# Nanobody substitutions against a HicB family antitoxin

A phenylalanine on a β-strand marked the site studied here, beside a pair of serines and a helix bearing both hydrophobic and acidic side chains. The target was a type II toxin-antitoxin system HicB family antitoxin from Actinomycetes, possibly a single domain of it, and the binder was a 123-residue nanobody. All structures and effects were computed, by comparing predicted interfaces, and none was measured.

Target sequence: MAKHRLSVVTYREDDGRYVAQCLEADISSFGGTRAEAEEMITEALELYLEDEPVPAPVSDAAVGTVEVEVADG

Starting nanobody: QVQLVESGGGLVQAGGSLRLSCTASGRTISKYSGAWFRQAPGKERDRVSAISSSGGSTWYHDSVKGRFTISRDNAKNTVYLQMNSLKPEDTAVYYCAAFVGDVDDDYIAILYWGQGTQVTVSS

Folding the sequences together gives this model.
């Protein structure tokens, strides 16, 4: 079995659930903790990659914020 | 790549019935649980029903229990939603999904989404 590293961003939703989102594939998961969300997406990705080619990994991923201006509706 | 394609939506009068189909193209989805979600205008996308990969377990949102039936035919790579006794409140875009997790659990991983099919129930 070969090991592959895929990029996952995690965040918490307003309802308290944690989300994990893979960058290389459009797969996401939910968990009651960050670790649970990571565990769930890991299981899902392993199943996904049984039938799909391993995508090229992204490099130097970063999460940040930007300030935007929008018109009052 | 797998694509989920929904069909069977349309316009129906209250009290009527529709049967939605979700067929996967490419690879089989028989190892995944299947689900139907719906999104009404101005509302979030909500899970309506789910079925385990084997078909042995099902789950229904309280608002559709007794009226909707989820099923699957893994030989045809298809998940179905039979919708009976339709109400105007059932009007929404219905989406098929394939996922990992228990049918009644909020903590799941969704791998594939369909593009949606419109269901409109007129009074």
């Amino acid at each position: 079995m070969a090991k592959h590293r895929l990029s996952v961003v995690t965040y918490r939703e307003d309802d308290g659930r944690y989300v994990a989102q893979c960058l290389e594939a459009d797969i996401s998961s939910f968990g009651g903790t960050r670790a649970e969300a990571e565990e769930m997406i890991t299981e899902a990705l392993e199943l996904y990659l049984e039938d799909e080619p391993v995508p090229a990994p992204v490099s130097d991923a970063a999460v940040g914020t930007v300030e935007v201006e929008v018109a009052d509706g | 790549q797998v694509q989920l394609v929904e069909s069977g939506g349309g316009l129906v009068q209250a009290g009527g019935s529709l049967r939605l189909s979700c067929t996967a193209s490419g690879r089989t989805i028989s190892k995944y649980s299947g689900a139907w979600f719906r999104q009404a205008p101005g509302k979030e996308r909500d899970r309506v029903s789910a079925i385990s990969s084997s078909g042995g377990s099902t789950w229904y949102h309280d608002s559709v229990k007794g009226r909707f039936t989820i099923s699957r035919d893994n030989a045809k790579n298809t998940v179905y939603l039979q919708m009976n006794s339709l109400k105007p409140e059932d009007t929404a875009v219905y989406y098929c999904a394939a996922f990992v997790g228990d049918v009644d659990d909020d903590y799941i991983a969704i791998l594939y989404w369909g593009q949606g099919t419109q269901v409109t129930v007129s009074s």

Residues were numbered sequentially along each chain, without an antibody numbering scheme. Every substitution was made in the binder, on the running best.

## 1. I110L

The I110L variant was predicted to bind more avidly than the starting design. With Ile110 in CDR3, the nanobody had no reliable placement on the target. Leu110 formed a backbone-to-backbone hydrogen bond with target Ser28 and rested against target Phe30. Leucine branches farther from the backbone than isoleucine, which may have let it meet the ring while the main chain paired with the strand. The mutant became the running best.

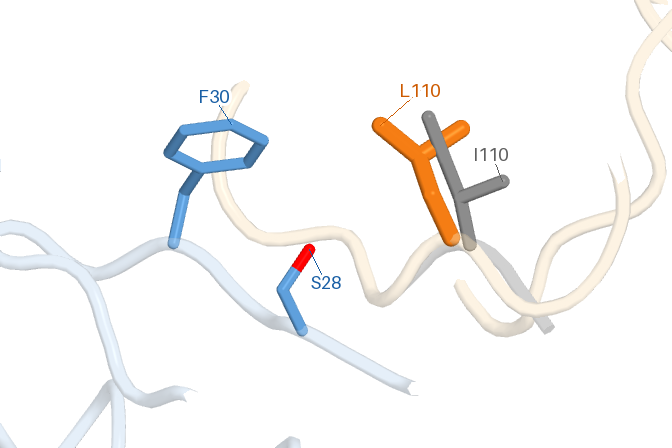
I110L beside target Ser28 and Phe30, with the old side chain in gray, the new one in orange and target residues in blue. These views use one predicted model apiece and draw its polar contacts as dashes; only those that persist from model to model count as bonds in the text.

## 2. A109S

With A109S, the binder likely ranked above the running best. Ala109, in CDR3, had touched target Ser29 and Met40. Serine gave up Met40 but stayed against Ser29 and hydrogen-bonded to it, a plausible benefit of a small hydroxyl facing another.

Elsewhere, binder Asp106 gained a backbone hydrogen bond to target Arg17, and binder Tyr112 a hydrogen bond to target Glu52. Binder Lys31 lost its hold on target Leu47, as did binder Val100 on target Glu43. The substitution was kept.

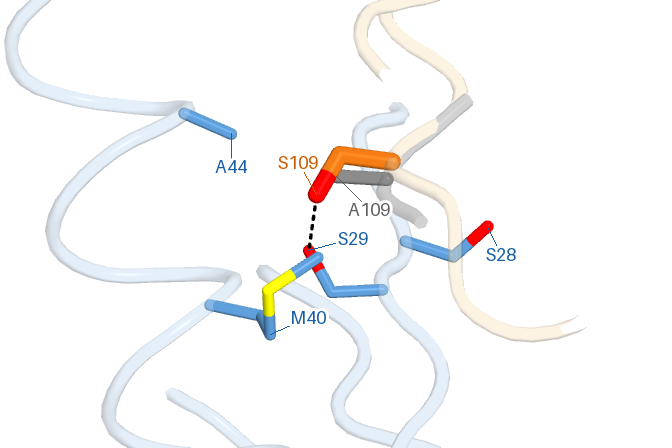
A109S with target Ser28, Ser29, Met40 and Ala44.

## 3. D106R

As a result of D106R, predicted affinity increased. Asp106, in CDR3, had offered only its backbone hydrogen bond to target Arg17. Arginine retained this bond, lay against Arg17 and hydrogen-bonded to the backbone of target Asp15. Its reach apparently outweighed the cost of bringing like charges together. The substitution joined I110L and A109S in the running best.

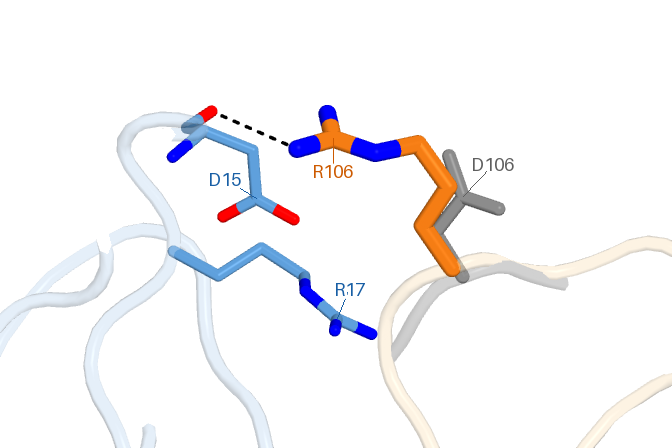
D106R with target Asp15 and Arg17.

## 4. Y32K

By the model's reckoning, the Y32K variant was a far weaker binder than the running best. Tyr32, in CDR1, had leaned on Leu47 of the target helix, whereas lysine only grazed target Asp51. The salt bridge from binder Lys31 to target Glu50 disappeared, along with the contact between binder Leu111 and target Ala44. A positive charge seemed a poor replacement for the ring, even near acidic residues, and tyrosine was retained.

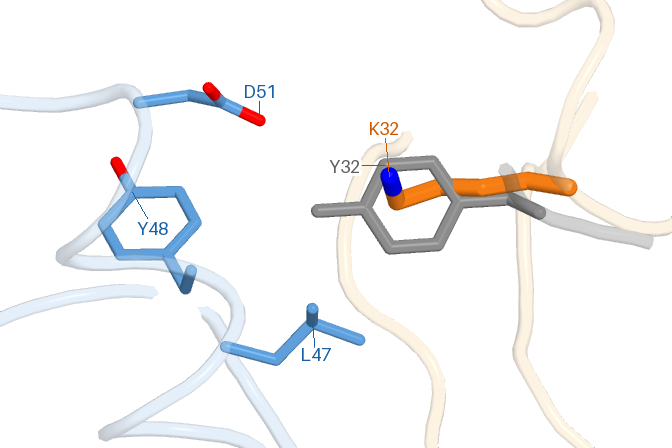
Y32K with target Leu47, Tyr48 and Asp51.

## 5. I108Q

With I108Q in the binder, the complex was expected to be much less stable. Both isoleucine and glutamine at this CDR3 position made a main-chain hydrogen bond with target Phe30, so the contacts did not explain the drop. The mutant was set aside.

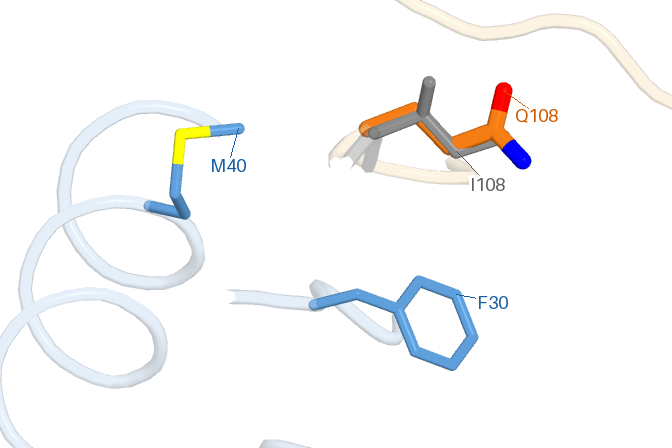
I108Q with target Phe30 and Met40.

## 6. Y32A

The computed verdict on Y32A was sharply reduced binding. Alanine removed the ring that had met target Leu47, and the nanobody could no longer be placed reliably. A methyl group was presumably too short to reach the helix. The running best stood.

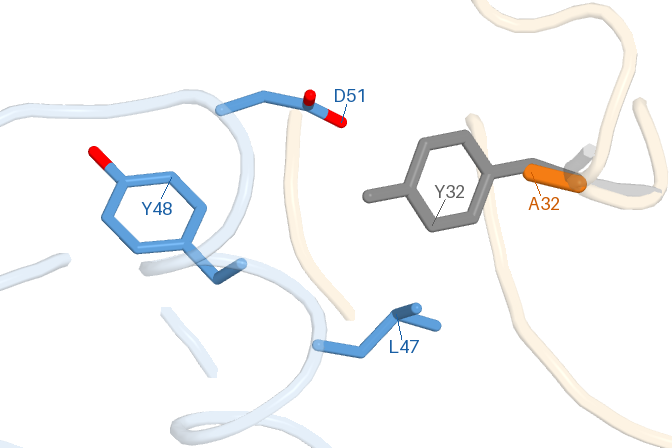
Y32A laid onto the earlier design's pose, with target Leu47, Tyr48 and Asp51.

## 7. Y32Q

The Y32Q variant was likely to bind far less avidly than the running best. Glutamine found no lasting contact to replace that of tyrosine with target Leu47. Binder Lys31 lost its salt bridges to target Glu50 and Asp51, and binder Leu111 left target Ala44. The ring may therefore have helped to position its neighbours. The substitution was dropped.

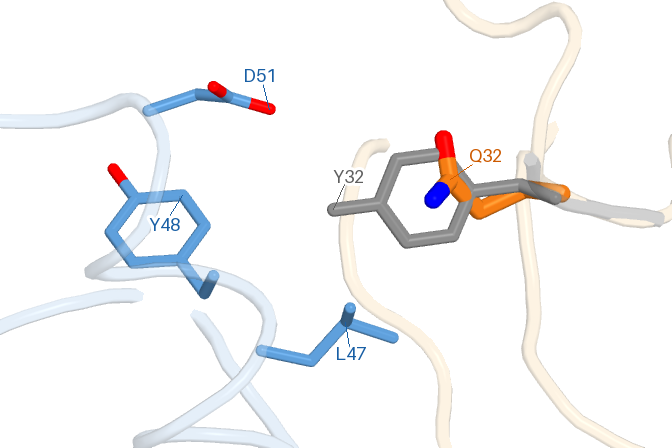
Y32Q with target Leu47, Tyr48 and Asp51.

## 8. L111R

With L111R, predicted binding ranked far below that of the running best. Leu111, in CDR3, had nestled among target Ile27, Ala44 and Tyr48, where strand met helix. The arginine mutant had no dependable pose, probably because this largely nonpolar patch could not accommodate a long, charged side chain. Leucine stayed.

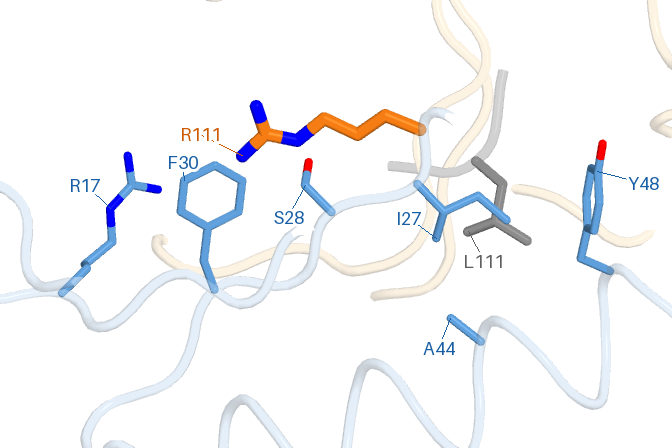
L111R laid onto the earlier design's pose, with target Arg17, Ile27, Ser28, Phe30, Ala44 and Tyr48.

## 9. L110V

Modelled affinity fell steeply as a result of L110V. Valine preserved the backbone bond with target Ser28 but not the contact with target Phe30. Like the original isoleucine, it branches at the β-carbon, a shape that seemed ill suited here.

Binder Glu44 also came against target Glu13 and near target Asp14, bringing negative charges together. Binder Val2, Lys31 and Tyr32 lost their links to target Glu52, Glu50 and Leu47, respectively. The mutant was not kept.

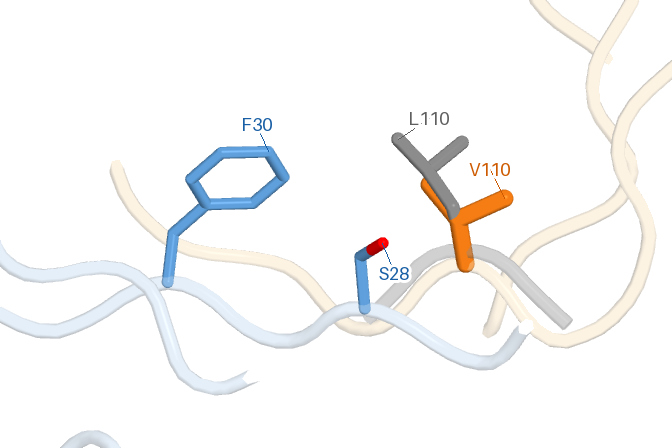
L110V with target Ser28 and Phe30.

## 10. Y32I

The model judged the Y32I variant a weaker binder than the running best. Isoleucine only brushed target Leu47, against which tyrosine had sat firmly. Binder Arg27 lost its hydrogen bond to the backbone of target Asp51, and binder Lys31 its salt bridges to target Glu50 and Asp51. The decline was milder than with lysine, alanine or glutamine, suggesting that hydrophobic bulk partly replaced the ring. Tyrosine remained.

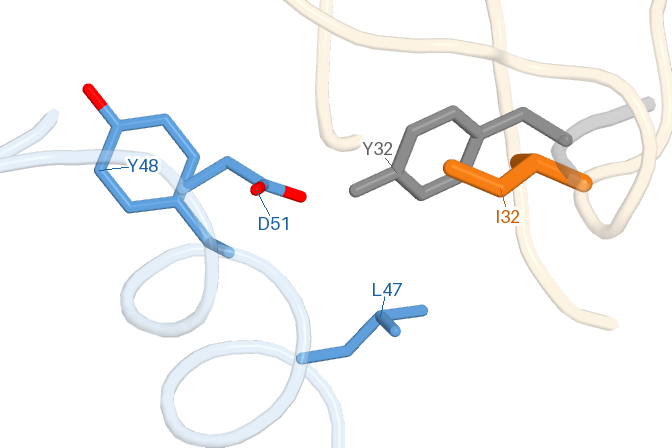
Y32I with target Leu47, Tyr48 and Asp51.

## 11. I108V

Once the binder acquired I108V, the modelled complex was far less stable. The backbone bond with target Phe30 persisted. Binder Arg27 gained a salt bridge to target Glu52, while binder Val2 lost its backbone bond to that residue and binder Tyr112 its packing against it. Isoleucine may have supported the loop's shape in a way that neither valine nor glutamine could, although the local contacts did not show this. Isoleucine was retained.

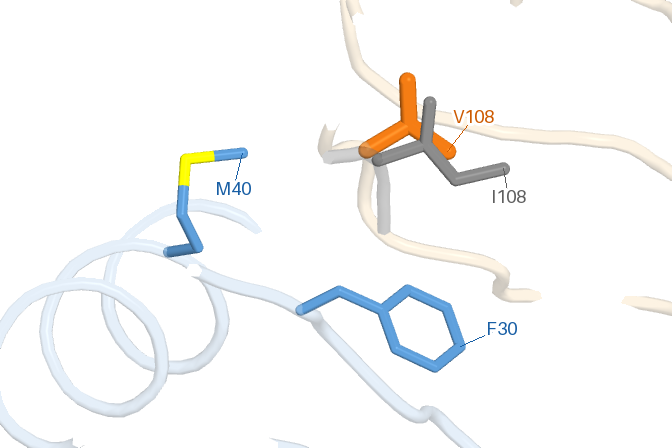
I108V with target Phe30 and Met40.

## 12. Y112S

For Y112S, the predicted verdict was greatly reduced binding. Tyr112, in CDR3, had lain against target Tyr48 and Glu52 and hydrogen-bonded to the latter. Serine made no persistent contact, its hydroxyl presumably sitting too close to the backbone.

Binder Gln1, Arg27 and Lys31 found new polar links to target Tyr48, Glu52 and Leu47, respectively. These did not compensate, and binder Val2 also released target Glu52, as Arg27 did target Asp51. The running best was unchanged.

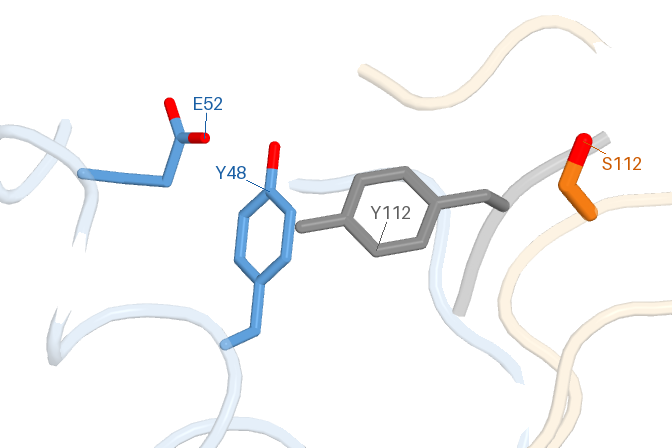
Y112S with target Tyr48 and Glu52.

## 13. Y112N

The Y112N variant was expected to bind much less avidly than the running best. In place of the tyrosine contacts with target Tyr48 and Glu52, no credible pose emerged. Asparagine can donate hydrogen bonds, but it probably lacked the necessary length and flat surface. It was not adopted.

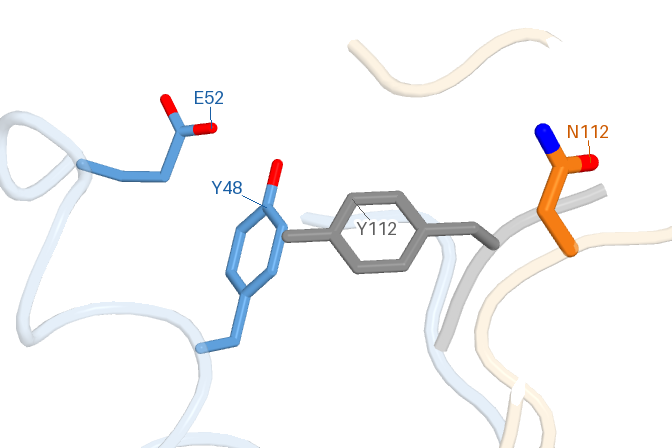
Y112N with target Tyr48 and Glu52.

## 14. L110F

With L110F, the binder likely ranked far below the running best. Phenylalanine, like leucine, bonded to the backbone of target Ser28 and touched target Phe30, leaving the loss unexplained by contacts. Together with the isoleucine and valine results, this suggested a need for a particular size and shape beyond hydrophobicity. Leucine was retained.

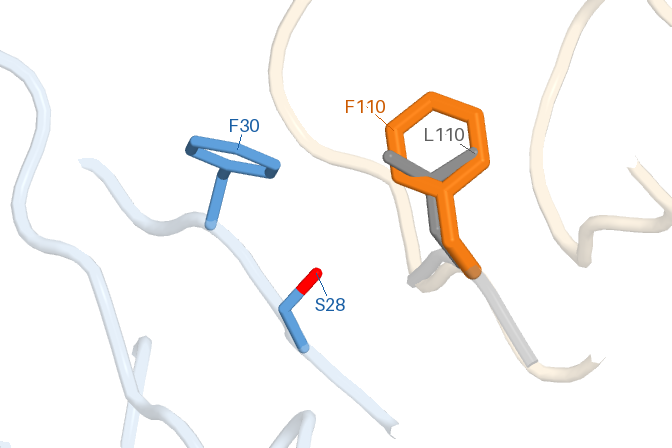
L110F with target Ser28 and Phe30.

## 15. R106Y

Following R106Y, computed affinity decreased greatly. Arginine had engaged target Asp15 and Arg17, whereas the tyrosine mutant could not be positioned with confidence. Since even aspartate had supported a pose, the rigid ring may have fitted poorly here. Arginine stayed.

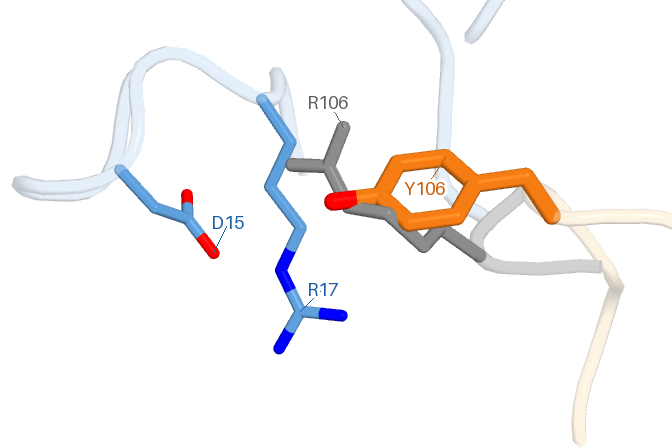
R106Y with target Asp15 and Arg17.

## 16. Y112R

In the model's estimate, the Y112R variant bound far more weakly than the running best. The tyrosine contacts with target Tyr48 and Glu52 gave way to an uncertain pose. Arginine could in principle have paired with the glutamate, but as with serine and asparagine, the missing ring seemed to matter more. The substitution was discarded.

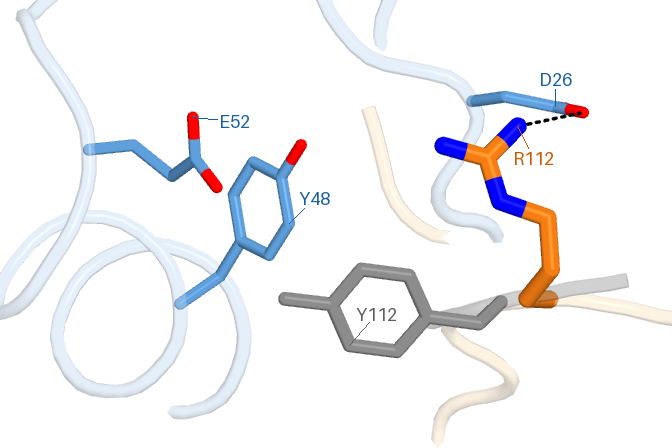
Y112R with target Asp26, Tyr48 and Glu52.

## 17. S109D

Introducing S109D was predicted to leave the complex much less stable. Serine had touched and hydrogen-bonded to target Ser29, but aspartate yielded no trustworthy pose. A position that accepted alanine and serine may have been too confined for a carboxylate. Serine was retained.

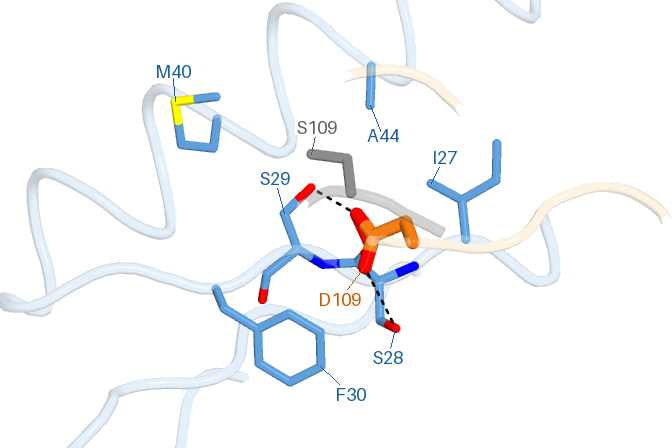
S109D with target Ile27, Ser28, Ser29, Phe30, Met40 and Ala44.

## What the predictions favored

The best design overall was mutant 3, carrying I110L, A109S and D106R. It had a confidently modelled interface and was predicted to bind far better than the starting nanobody.

Final nanobody: QVQLVESGGGLVQAGGSLRLSCTASGRTISKYSGAWFRQAPGKERDRVSAISSSGGSTWYHDSVKGRFTISRDNAKNTVYLQMNSLKPEDTAVYYCAAFVGDVDDRYISLLYWGQGTQVTVSS

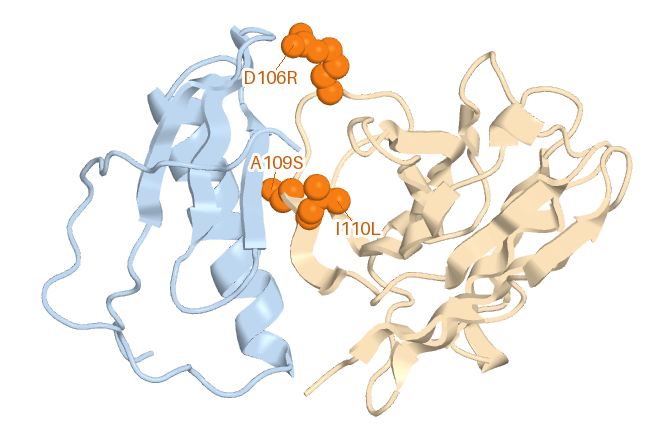
The final complex, with the target in pale blue, the binder in pale orange and side chains that differ from the start as orange spheres.

The predictions favored a CDR3 that paired with the target strand, through the backbones of binder Ile108 and Leu110 with target Phe30 and Ser28. Along it, they preferred arginine at 106 to reach target Asp15, isoleucine at 108, a small hydroxyl at 109 facing target Ser29, and leucine at 110 against target Phe30. Binder Tyr107, never varied, covered target Arg17 and Phe30 to Gly32.

Toward the helix, they favored a hydrophobic leucine at binder position 111 and tyrosine rings at 32 and 112, the former against target Leu47 and the latter against target Tyr48 and Glu52. Binder Val2, Arg27 and Lys31, also untested, supplied polar links to the acidic target stretch from Glu50 to Glu52.

The changes to avoid, by these predictions, were loss of either tested tyrosine, arginine at 111, aspartate at 109 and tyrosine at 106. Even conservative replacements of Ile108 or Leu110 were disfavored, although their backbone bonds survived.